The target was a STAS domain-containing protein from Streptomyces: MELRLIDRSDDLVVAALPDDVDLFTSSDVRAAGERLLDEGCRYLVLAASPDLFIDSSGLTVLLTFWHRLNDTGGALVLAVPDEHLRWRMNILGLDSVLPITVTLDEAVTRAHRLRDTPQRPEQPVRRIRDAEGA

The starting binder was a 119-residue nanobody: EVQLVESGGGLVQAGGSLRLSCAASGFTVSSVGMGWYRQAPGKQRVVVASIYLMDFTVYPDSVKGRFTISRDNAKNTVYLQMNSLKPEDTAVYYCAKLQPGGGPNFNHWGQGTQVTVSS

Here is the predicted structure of the unmutated complex.
Amino acid sequence: MELRLIDRSDDLVVAALPDDVDLFTSSDVRAAGERLLDEGCRYLVLAASPDLFIDSSGLTVLLTFWHRLNDTGGALVLAVPDEHLRWRMNILGLDSVLPITVTLDEAVTRAHRLRDTPQRPEQPVRRIRDAEGA
Amino acid sequence: EVQLVESGGGLVQAGGSLRLSCAASGFTVSSVGMGWYRQAPGKQRVVVASIYLMDFTVYPDSVKGRFTISRDNAKNTVYLQMNSLKPEDTAVYYCAKLQPGGGPNFNHWGQGTQVTVSS
């Protein structure tokens, strides 16, 4: 309802965010995402439209999903085509924990890789630096 | 080598306060997401606070308004201020460097500090 299911393959779900994820809509988006997680989703791909409006309440919901997925050894990947939104996320440092791609195809590919080759033990996270920020 | 050392735990009465510290080395706390987790006996380790750039913070409902995460970049240290403590807050508290992809990276956990809240 607030998330539109695009595809599901076992524990990997692809869904679209609504055009507004903000103070007024974020609790419904959170509930929908938590239902997916409760039903066994461990890898979640969320697609943003180019016109997505998202505020700090919405970003908090995305990070809440990330924490829950991360706690179970899963992952959240975001497809964010809007360059300005990617810049906002970079300024907040959210892209240091949230994998962000430009296209949905890339996000789906990354989610499959994360599921097929879990990265915790063998990825020192480039112990020298985080990907972009170090 | 990444190291995280938690301190500040102890025994406190319900309604009291504690401040936990996490001294980090091998990386800069100001450049990454950092978190505090807790694990009560027989329970899963769960997040209780996280902090990102520009003072962006996230808390679960169970501690919102009572716990505050912060950092001192000059000391490369992250803090958890815990107020209005309840017996259900009793747990080992761990500092974490947050990472993308797969679940918590235990290579970037501290050893933990025990918090015990008596009624």

The site lay mostly on target helices. The nanobody's CDR2 loop covered a hydrophobic patch including target L59, L63, L92, L94 and V97, while CDR3 reached target W66, H67 and V97. Numbering is sequential along each chain, and residues not marked as the target's belong to the binder. All structures were modeled, and all outcomes were predicted from them rather than measured.

The first candidate changed G to N at position 103, in CDR3, and computed binding went down. The glycine had grazed target R120, whereas the asparagine grazed target Q119 in a shifted pose. Such faint contacts did not explain the loss.

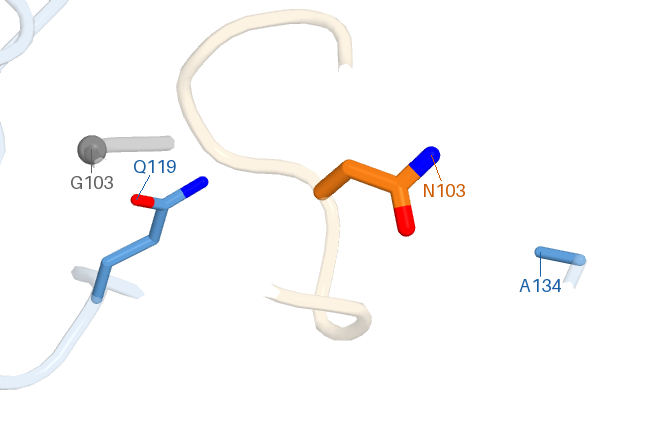
G to N at position 103 near target Q119 and A134, with the old binder laid onto the new pose (old side chain gray, new orange, target residues blue). Dashes in these pictures mark polar contacts in a single prediction; a bond that most other predictions lack is treated as absent in the text.

Replacing G with P at position 101 was predicted to stabilize the complex. The glycine had brushed several residues, but the proline packed against target P99 and L114, and its ring may have stiffened CDR3. As the pose shifted, the G33 backbone and Y37 gained hydrogen bonds to target S96 and N70, respectively, while Y52 lost its bond to target H67. This became the best design so far.

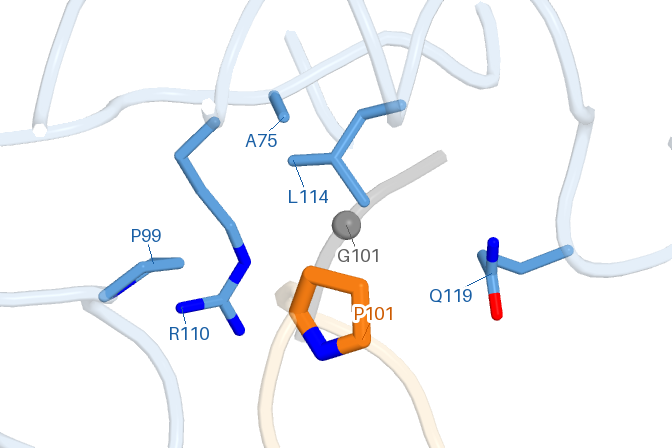
G to P at position 101, beside target A75, P99 and L114.

M to L at position 54, in CDR2, was computed to be strongly unfavorable. Methionine had rested on target L92, and leucine reached target I91 too, but the pose moved and the newly gained hydrogen bonds disappeared. The branched side chain perhaps fitted this surface less easily than flexible methionine, which stayed.

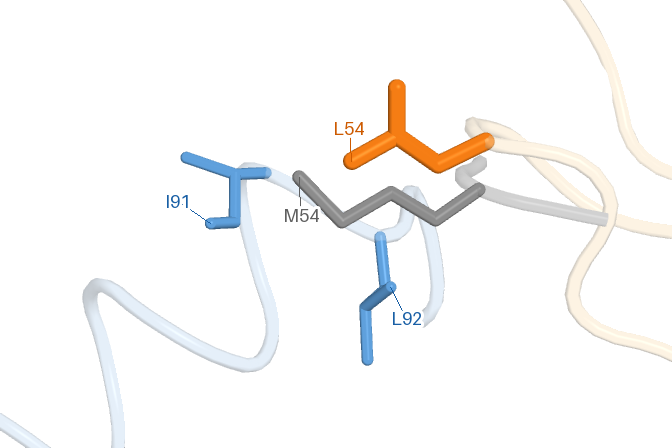
M to L at position 54, with target I91 and L92.

The next candidate combined Y to F at position 52, L to R at position 53 and F to Y at position 106. The predicted effect was positive, and all three were kept. F52 still lay against target L63 and V97, shedding a hydroxyl that no longer bonded to the target. R53 preserved the backbone pairing with target L92 and added a hydrogen bond to the backbone of target N90, plausibly through its long polar side chain. Y106 met target P121, where phenylalanine had lacked a steady partner. No single replacement could be credited.

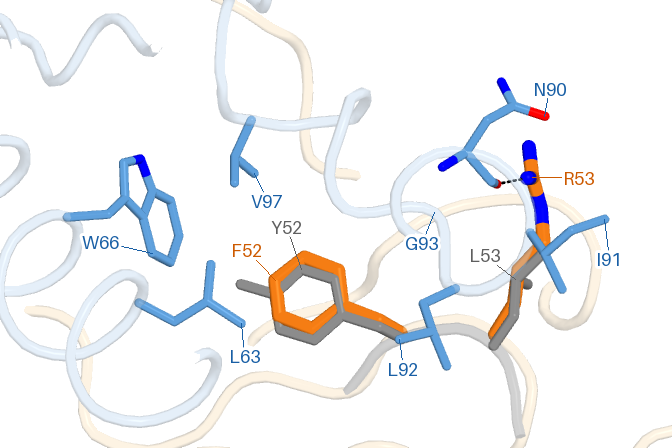
Y to F at position 52 and L to R at position 53, among target L63, N90, L92 and V97.

With Q to P at position 99, computed binding fell sharply. Glutamine had skimmed target S96 and V97, whereas proline leaned on target W66. The pose shifted, giving R53 a salt bridge to target D95 but removing the G33 and Y37 hydrogen bonds. Proline's constraint may have suited this version of CDR3 poorly.

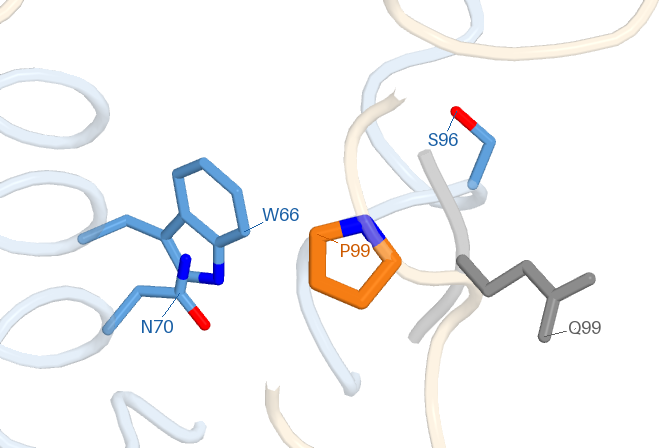
Q to P at position 99, near target W66, N70 and S96.

Together, M to L at position 54, Q to P at position 99 and G to E at position 103 were expected to reduce affinity relative to the best design so far. L54 added contact with target I91 and P99 met target W66, while E103, like the glycine, found no lasting partner. The pose shifted and the same hydrogen bonds were lost, though the cause of the decline remained unclear.

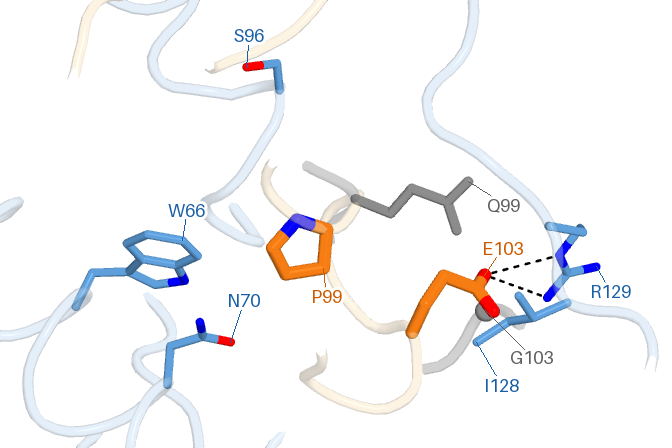
Q to P at position 99 and G to E at position 103, with target W66, N70 and I128.

Another candidate carried F to Y at position 52, L to A at position 98 and G to Y at position 102, with a strongly negative predicted effect. Y52 hydrogen-bonded to target H67, and Y102 covered target A75, P99 and L114. However, the small A98 kept target W66 while losing target V97. Lost hydrophobic packing and a shifted pose may have outweighed the additions.

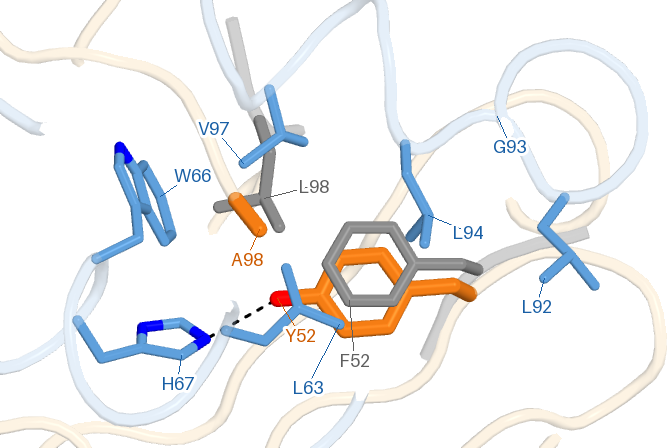
F to Y at position 52 and L to A at position 98, around target W66, H67 and V97.

Changing V to T at position 32, F to Q at position 56 and V to M at position 58 was predicted to destabilize the complex greatly. Position 32 still only grazed target S96, and M58 added contact with target T60. F56 had lain across target S56, L59, T60 and L63, but glutamine made only glancing contacts. A polar amide was probably a poor substitute for a ring on this largely nonpolar surface.

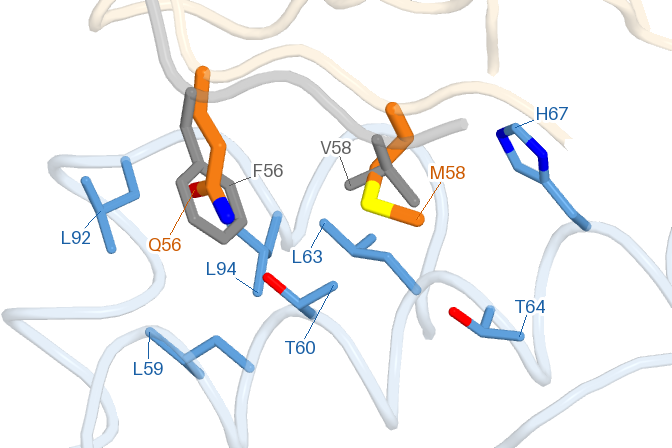
F to Q at position 56 and V to M at position 58, facing target L59, T60 and L63.

G to R at position 33, Y to R at position 59 and Y to M at position 106 were jointly computed to be highly unfavorable. Previously, the G33 backbone had bonded to target S96, Y59 had brushed target H67 and Y106 had rested on target P121. The candidate could not be placed reliably, so crowding by the large R33 was only a possibility.

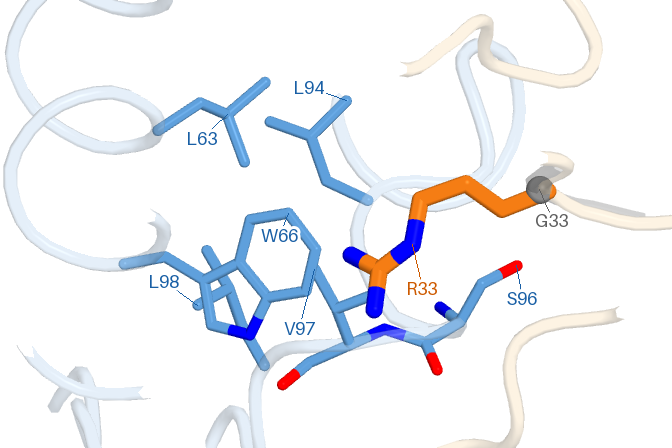
G to R at position 33, laid onto the earlier design's pose near target W66, S96 and V97.

Next came Q to P at position 99 with G to E at positions 102 and 103, and computed binding went up. P99 settled against target W66, E102 lightly touched target R110, and E103 had no steady partner. The G33 and Y37 hydrogen bonds vanished again, so their loss alone could not explain the earlier declines. Meanwhile M54, F56 and V58 gained packing on target I91, L92 and T60, respectively. An acidic loop may have suited the nearby target arginines, although neither glutamate formed a salt bridge. This became the best design so far.

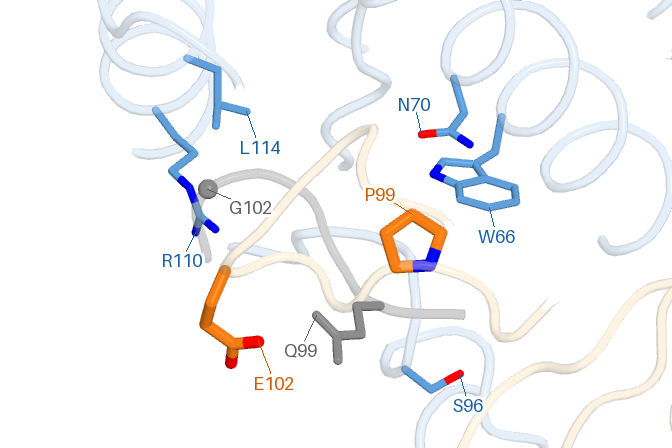
Q to P at position 99 and G to E at position 102, with target W66, R110 and L114.

The predicted effect of F to Y at position 52, P to G at position 100 and Y to S at position 106 was negative. Y52 bonded to target H67, position 100 stayed in light contact, and E102 gained a salt bridge to target R110. Yet serine lost the tyrosine's packing on target R120, and P101 lost its backbone bond to target R110, suggesting a less well seated CDR3.

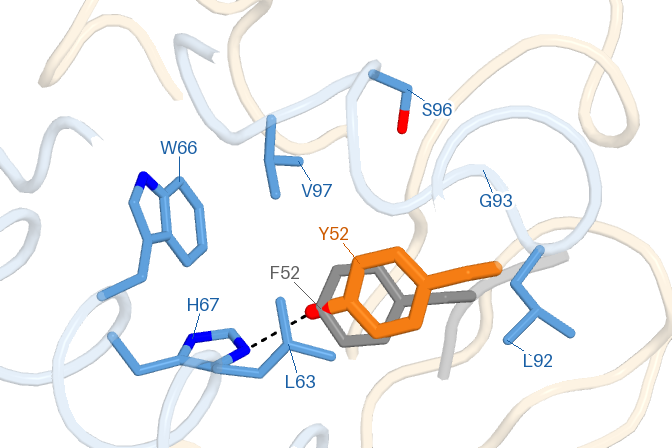
F to Y at position 52, beside target L63, H67 and V97.

A candidate with F to Y at position 52, R to L at position 53 and N to G at position 105 was expected to reduce affinity substantially. Y52 again bonded to target H67, but L53 lost the hydrogen bond to target N90. N105 had formed a hydrogen-bond network with target N70 and G74, of which glycine kept only a backbone bond to target N70. Both polar losses plausibly contributed.

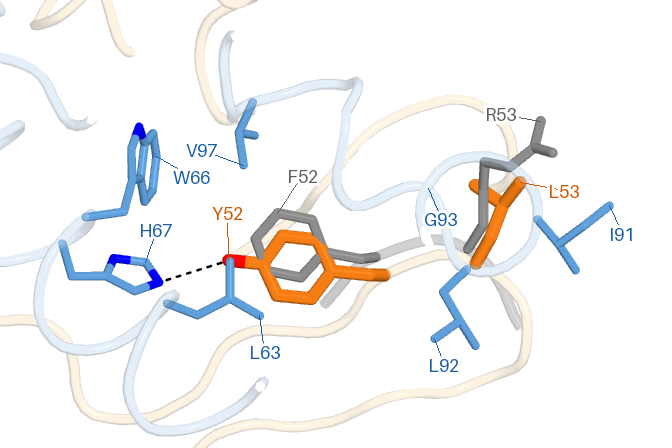
F to Y at position 52 and R to L at position 53, near target H67, I91 and L92.

When F to Y at position 52 and R to L at position 53 came with E to G at position 102, computed binding dropped steeply. The bond to target H67 was again gained and that to target N90 lost, and G102 no longer reached target R110. With N105 retained here, the shared CDR2 replacements looked more suspect.

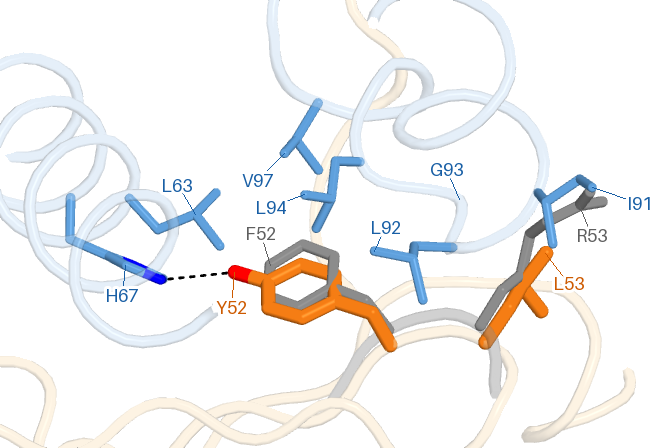
F to Y at position 52 and R to L at position 53, with target H67, G93 and L94.

Combining R to L at position 53, M to Q at position 54 and Y to R at position 106 was computed to be very unfavorable. L53 lacked the bond to target N90, and Q54 put a polar group where methionine had met target I91 and L92. R106 still lay against target R120, but brought like charges together. Any of these could have been costly.

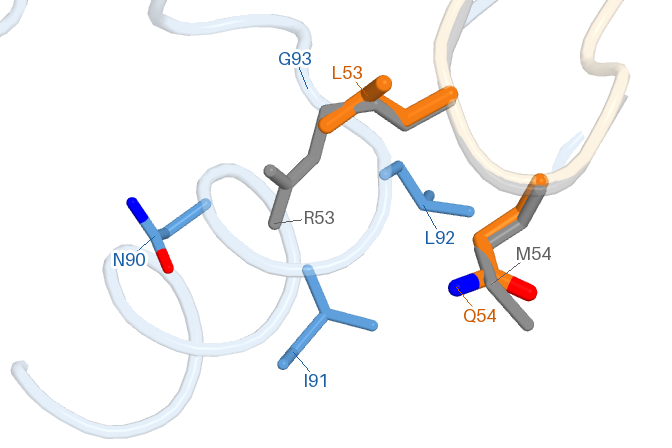
R to L at position 53 and M to Q at position 54, along target N90, I91, L92 and G93.

G to S at position 33, M to N at position 54 and Y to Q at position 106 were predicted to destabilize the complex markedly. S33 hydrogen-bonded to target S96, and N54 to the backbone of target I91. These bonds apparently did not repay the loss of methionine's packing on target I91 and L92 and tyrosine's on target R120.

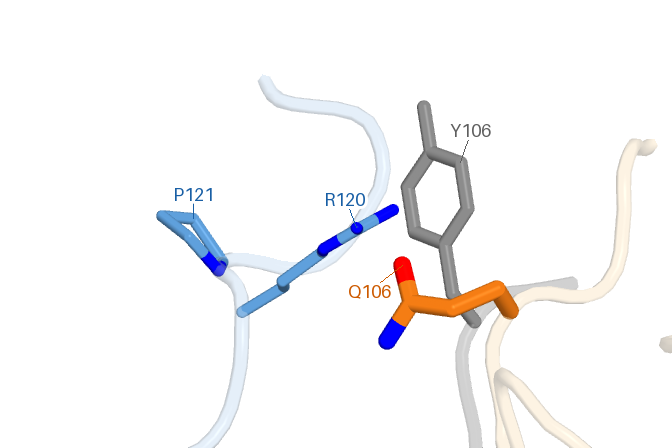
Y to Q at position 106, beside target R120 and P121.

For F to L at position 52, F to V at position 56 and E to H at position 102, the predicted effect was large and negative. No trustworthy pose emerged, so the new contacts were unknown. The two rings had flanked target L63, and smaller side chains may have left that patch poorly covered. Histidine also removed a negative charge near target R110.

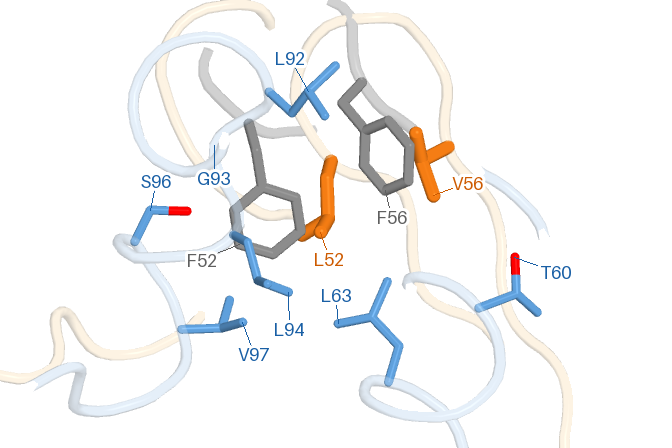
F to L at position 52 and F to V at position 56, with target T60, L63, L92 and V97.

The best design overall carried F52, R53, P99, P101, E102, E103 and Y106. Its interface was modeled with confidence, and its computed binding was far better than the starting design's.

Its sequence was: EVQLVESGGGLVQAGGSLRLSCAASGFTVSSVGMGWYRQAPGKQRVVVASIFRMDFTVYPDSVKGRFTISRDNAKNTVYLQMNSLKPEDTAVYYCAKLPPPEEPNYNHWGQGTQVTVSS

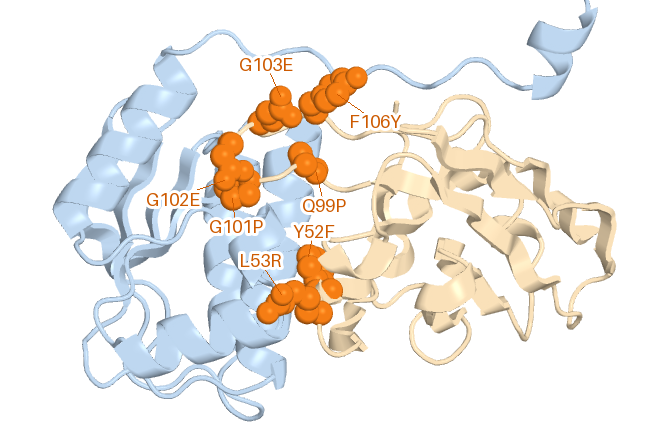
The whole final complex, with the target pale blue, the binder pale orange and side chains that differ from the start as orange spheres.

The predictions favored a hydrophobic CDR2 face, with phenylalanines at 52 and 56 around target L63 and methionine at 54 on target I91 and L92, edged by arginine at 53 bonding to the target backbone. In CDR3 they favored leucine at 98 on target W66 and V97, proline at 101 against target P99, asparagine at 105 bonding to target N70, and tyrosine at 106 on target R120. Proline at 99 was favored only alongside glutamates at both 102 and 103. Among the gains, only P101 was tested alone, so most of these preferences were inferred from combinations. The predictions argued against shrinking the hydrophobic side chains or making them polar, against leucine at 54 or positive charge beside target R120, and against trading packing for an extra hydrogen bond.